The target is a gamma-glutamylcyclotransferase AIG2-like domain-containing protein from Spirosomataceae, or possibly one domain of it: MTDLLFVYGTLMQQAANPFSEHLRQHSRYIGRGSFPGQLYLVSWYPGAVSDPAAPTNVCGEVFQLLQPDLTLPLLDEYEDTAGDTGEFIRKPVTVSILGQQKRCWVYLYNFSVEKLVHIPTGDFRPYLK

The starting design is a 63-residue minibinder: QLSEQERRHRERIFEKAREKYEEFLEAYREGMTPEELDEAVQFLPSPAVQGVLRRLLEEYFAQ

Folding the sequences together gives this model.
């Protein structure tokens, strides 16, 4: 079990919404990180797939949760993570950050990506403007 | 099997968005501006519901 959360979409610091605000208020920002995989444009928000063999990375931010028992249920509701049947599923992923490998919670896309637009940079920040 | 779960999820998302759409249209009739409605969408879980709701509102105001 980890108290680290990696976010790559609407929960990043640049995002201005109540859920990203909750995260910022109840956590300590560690830094930017990445993991091997692909990032897709689902709609106005992204979805990521973890793939250790990928030639690309998903880029994002790592937060240390001050109260995981408070914050994770709220974010699970926001991400619509109904166990393993929702659009997103929360899983631990090994994330590269500050020259280290850390196990972080990540909300991974849980549906088919076949028809989604790939974001080749793995970086959703340009879409938040 | 996963496609069946996807379909049921999408149906549930659309149903939730329709319910919120009716609530938002009532708020509009009571004086909330289209800009205030769009801003209020961000308070809804989930991003999928927000997306469908925004499309419904955009369609309504495009008439």

Every structure and effect described here comes from computer modelling, so treat each as plausible but untested.

On the binder's first helix, Q5 rests on the target's T85, E6 on its F111, and H9 on its E87 and F111, while R12 forms a salt bridge with target D80. On the second helix, Q42 and F43 lean on target P18. The loop residue P45 meets target F19 and E77. From the third helix, P47 sits against target W44, Y45 and Y78, and Q50 also touches W44.

Each mutant changes one binder residue and is compared with the parent, the best design so far.

What does Q5K do? The glutamine, near the start of the first helix, lies against target T85.

Result: The substitution is predicted to be neutral, and the parent stays. The lysine touches target F111 instead, apparently trading one modest contact for another.

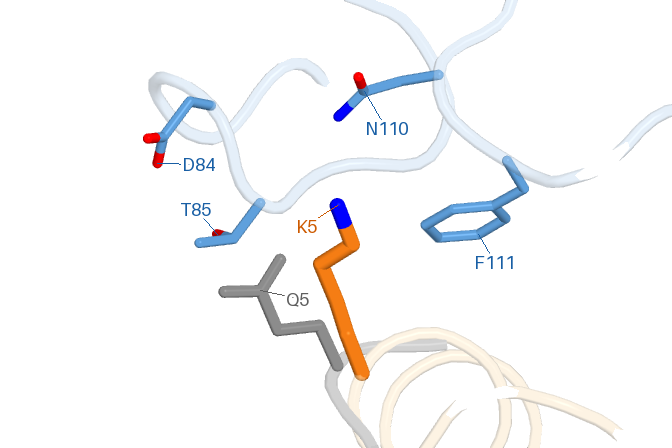
Q5K near target D84, T85, N110 and F111, with the old side chain in gray, the new one in orange and target residues in blue. Only one of the repeated predictions is pictured each time, with dashes for its possible hydrogen bonds; the text follows the consensus of the predictions, so the two can differ.

How does F43L fare? The phenylalanine in the second helix rests on target P18.

Result: The prediction hardly moves, so F43 is retained. Leucine still covers P18, suggesting that an aromatic ring is not essential. Elsewhere, binder Q42 loses P18 and binder R10 gains a salt bridge with target E87.

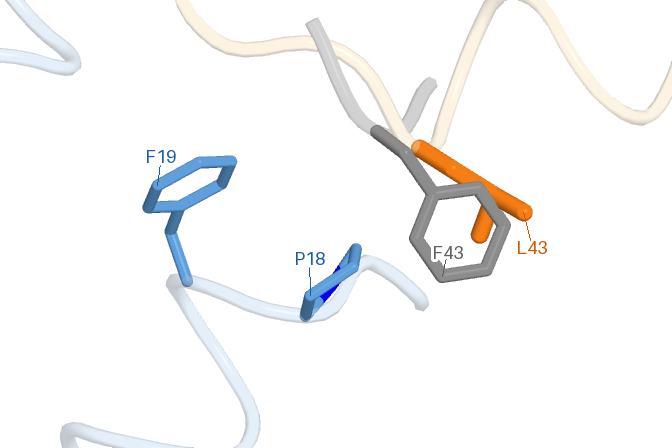
F43L beside target P18 and F19.

What happens with E6M? This first-helix glutamate lies against the ring of target F111.

Result: The mutant comes out behind, and the model cannot place it reliably on the target. Methionine might seem a natural partner for an aromatic ring, and the contacts do not explain the loss.

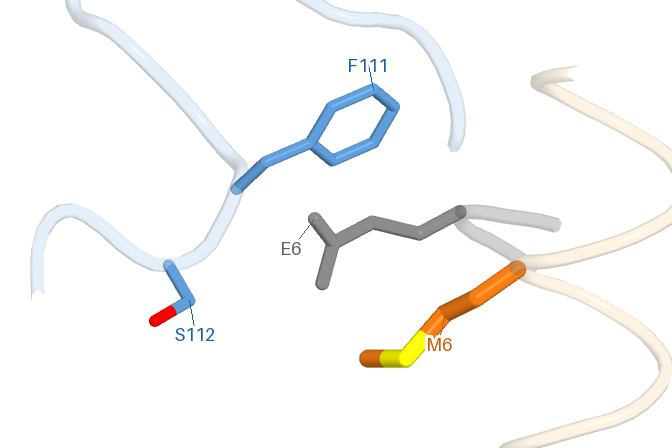
E6M overlaid on the parent's pose, with target F111 and S112.

What about F43D? An aspartate replaces the ring that covers target P18.

Result: This is predicted to be deleterious, with no dependable binding pose. Since leucine is tolerated, the likely problem is putting a short, charged group where a nonpolar one meets the proline.

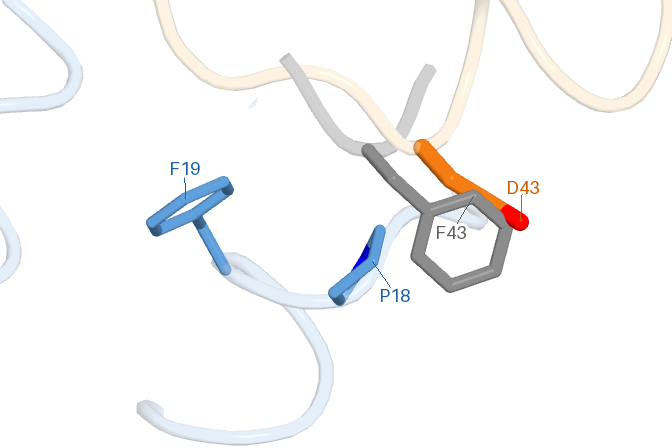
F43D with target P18 and F19.

How does P47I compare? The proline at the start of the third helix touches target W44, Y45 and Y78, and its backbone hydrogen-bonds to W44.

Result: The two come out level in the prediction, and the parent is unchanged. Isoleucine contacts the same aromatic residues. Unlike proline, it has a backbone NH to donate, and a backbone hydrogen bond with Y78 appears. The bond to W44 disappears, however, which may cancel the gain.

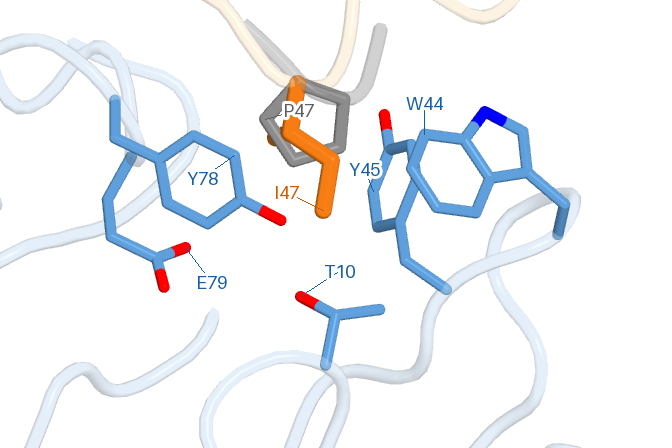
P47I among target T10, W44, Y45, Y78 and E79.

What is the effect of E6W? Tryptophan takes the place of the glutamate touching target F111.

Result: It falls behind in the prediction, and its placement is uncertain. Both hydrophobic replacements have done worse, so glutamate's charge or polarity may matter, though no specific contact shows why.

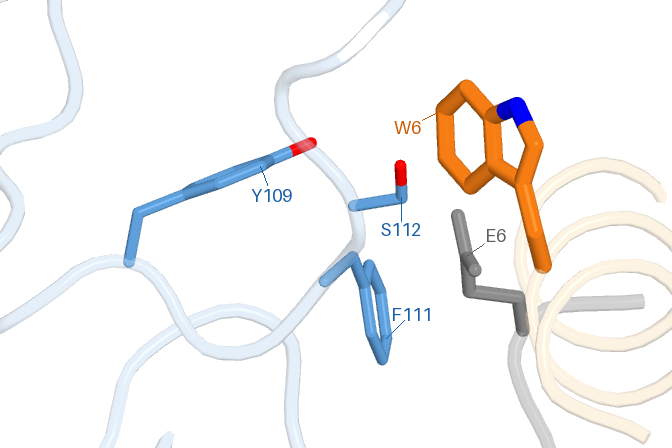
E6W near target Y109, F111 and S112.

What does Q50K do? This glutamine in the third helix lies against target W44.

Result: The substitution is predicted to be deleterious, and no convincing complex emerges. Lysine can interact well with tryptophan rings in general, but it seems a poorer match here than the neutral amide.

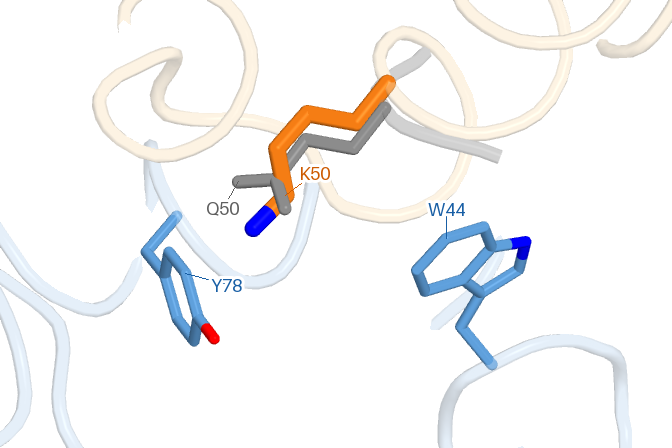
Q50K with target W44 and Y78.

How does P45K fare? The proline, in the loop between the second and third helices, contacts target F19 and E77.

Result: The mutant comes out behind, without a reliable pose. Proline's rigid ring may hold the loop in shape, a role that lysine could not fill even if it paired with E77.

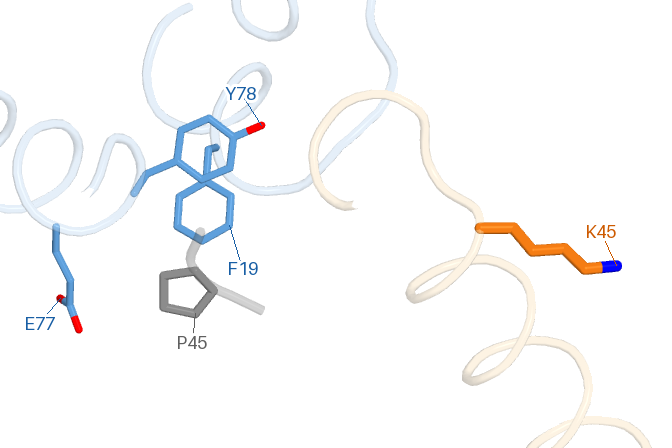
P45K superimposed on the parent's pose, with target F19, E77 and Y78.

What happens with Q50Y? Tyrosine replaces the glutamine beside target W44.

Result: The predicted effect is deleterious, and the model is unsure where the binder sits. Ring stacking is possible in principle, but this spot may lack the room for it.

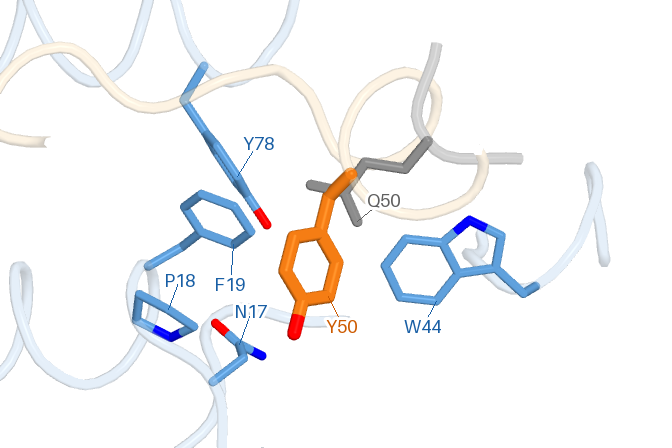
Q50Y near target N17, P18, F19, W44 and Y78.

What about P47M? The parent still has proline here, nestled against target W44, Y45 and Y78 and bonded through its backbone to W44.

Result: The mutant comes out far ahead in the prediction and becomes the new parent. Methionine keeps those contacts, extends to target E79 and F88, and adds a backbone hydrogen bond with Y78. Nearby, binder P45 also bonds to the Y78 backbone and binder S46 hydrogen-bonds to target D80, although binder R12 loses its salt bridge to D80.

Isoleucine also bonded to Y78 without improving the design, so that bond alone is an unlikely explanation. Methionine's long, flexible, unbranched side chain probably reaches further into this largely aromatic pocket while preserving the bond to W44.

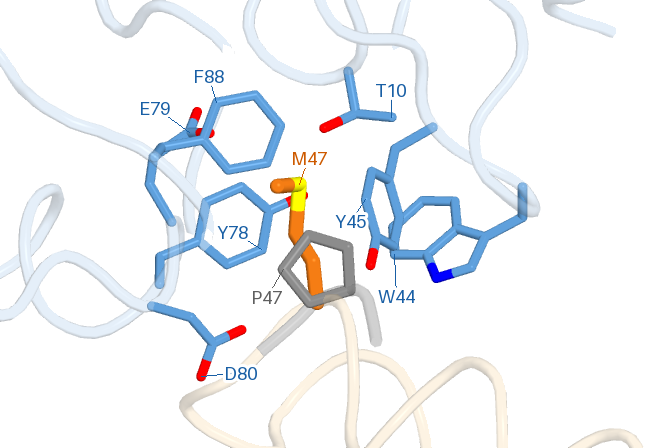
P47M among target T10, W44, Y45, Y78, E79, D80 and F88.

How does P45K behave with M47 in place? The loop proline now touches target E77 and shares a backbone hydrogen bond with target Y78.

Result: It is predicted to be strongly deleterious, again with no trustworthy pose. A loss in both backgrounds supports the idea that proline shapes the loop leading into the pocket.

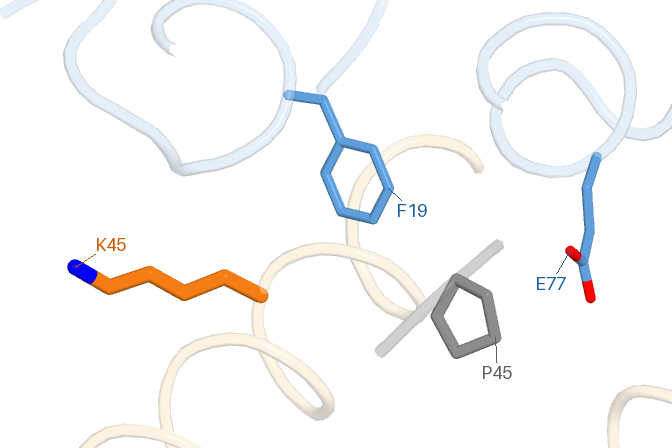
P45K overlaid on the parent's pose, with target F19 and E77.

What does G51N do? This third-helix glycine only grazes target S43 and W44.

Result: The prediction puts the mutant far behind. Asparagine hydrogen-bonds to S43 and rests on W44, and binder H9 gains a hydrogen bond to target D80. But three positions lose hydrogen bonds: binder P45 to target Y78, S46 to D80, and M47 to W44. The added side chain probably nudges the binder out of its close fit, at a cost the new contacts cannot repay.

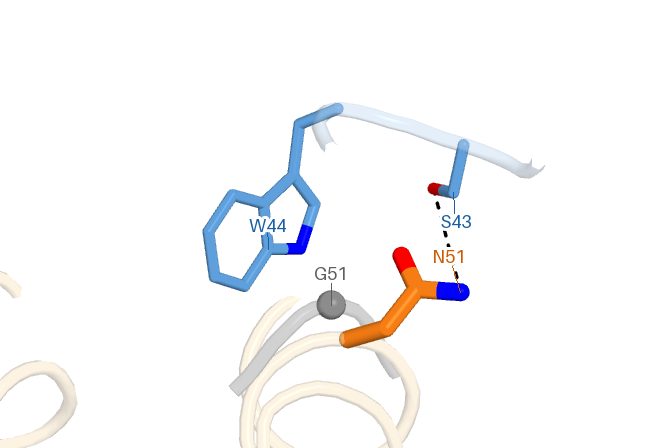
G51N beside target S43 and W44.

How does I13L compare? The isoleucine in the first helix makes only glancing contact with target D80.

Result: It is neutral in the prediction and is not carried forward. Leucine has no consistent contact with the target, while binder A48 picks up target Y45. Position 13 seems peripheral enough to tolerate a similar side chain.

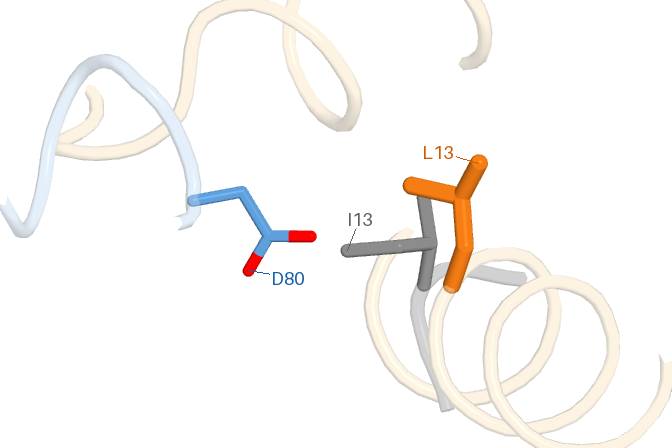
I13L near target D80.

What is the effect of R55E? This reverses the charge of a third-helix residue that has no lasting contact with the target.

Result: No real change is predicted, so R55 stays. The glutamate also remains clear of the target, which likely explains why the charge matters so little.

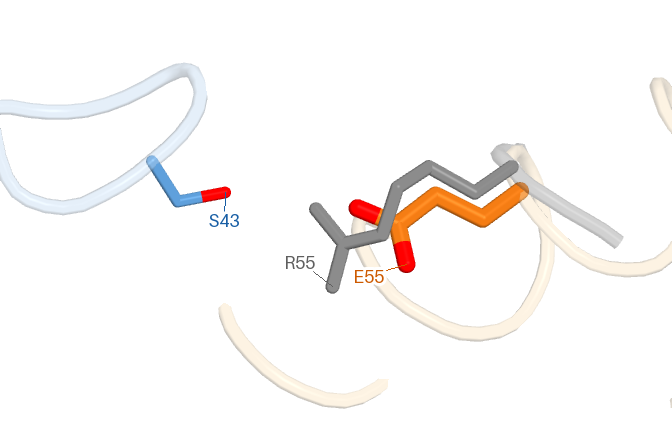
R55E with target S43.

What about Q50F? In the current parent, the glutamine still lies against target W44.

Result: The substitution is predicted to be strongly deleterious, and the model finds no dependable pose. Phenylalanine lacks tyrosine's hydroxyl, so that group is unlikely to be the whole problem. With lysine losing too, glutamine's combination of moderate size and uncharged polarity may be what fits.

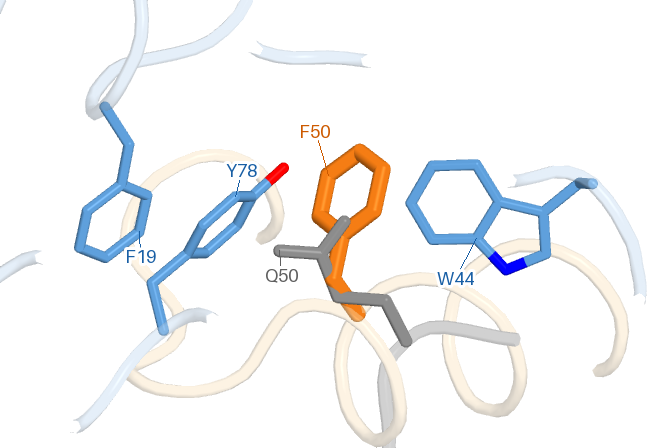
Q50F near target F19, W44 and Y78.

How does H9F fare? The first-helix histidine now touches target D80, E87 and F111, and hydrogen-bonds to E87.

Result: The substitution is predicted to be beneficial and joins M47 in the parent. Phenylalanine keeps the same neighbours but gives up the hydrogen bond. Binder M47 gains a backbone hydrogen bond to target D80, while binder P45 loses its bond with target Y78. The larger, less polar ring may sit better against F111 and the carbon portions of the two acidic side chains.

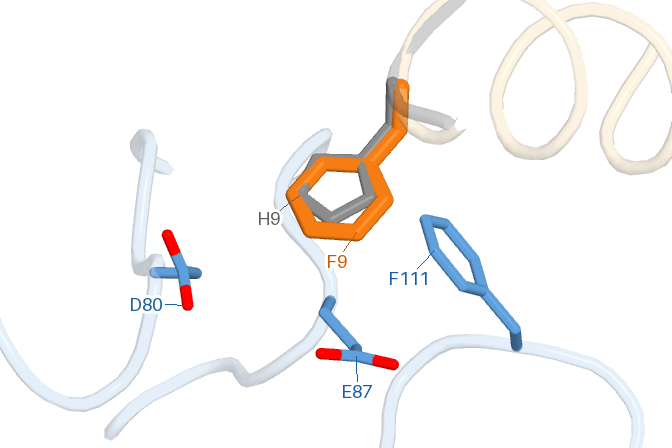
H9F among target D80, E87 and F111.

What happens with L44R? This leucine in the binder's loop just brushes target F19.

Result: The mutant comes out far behind in the prediction. Arginine makes no stable target contact. Binder S46 gains a contact with target Y78, but binder Q42 loses target P18, P45 loses E77, and M47 loses its backbone bond to D80. Leucine may support the loop from within the binder, which would explain why its replacement disturbs the neighbours.

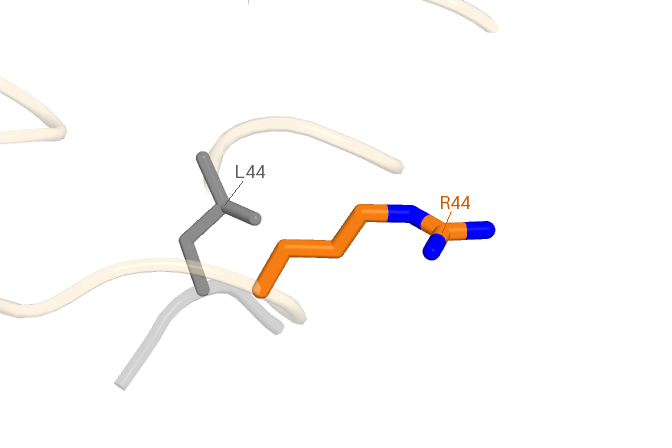
L44R, with no target residue close enough to be drawn.

The best design overall is H9F+P47M, which comes out far ahead of the start and has a confidently predicted interface: QLSEQERRFRERIFEKAREKYEEFLEAYREGMTPEELDEAVQFLPSMAVQGVLRRLLEEYFAQ

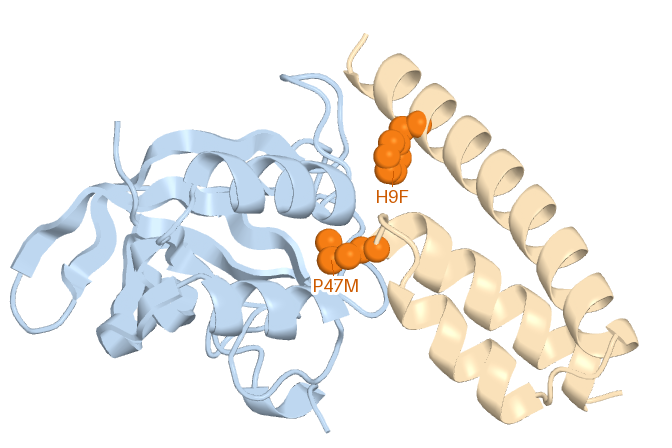
The final complex, with the target in pale blue, the binder in pale orange and the H9F and P47M side chains as orange spheres.

So what does this target want from a binder? Above all, the predictions favor a long, flexible, nonpolar side chain at binder position 47, where methionine reaches target W44, Y45, Y78, E79 and F88. Hydrogen bonds secure that region: the M47 backbone bonds to target W44, Y78 and D80, and binder S46 and the A48 backbone also bond to D80. At a second patch, the predictions favor phenylalanine at binder position 9, against target D80, E87 and F111.

Around these anchors, they favor keeping the binder's E6 against target F111, a nonpolar residue at 43 over target P18, L44 and P45 in the loop, and Q50 and a small G51 beside target W44. Binder positions 5, 13 and 55 tolerate the substitutions tried. The changes predicted to hurt, and so to avoid, are large hydrophobic residues at 6, aspartate at 43, positive charges at 44 and 45, lysine or aromatic rings at 50, and added bulk such as asparagine at 51.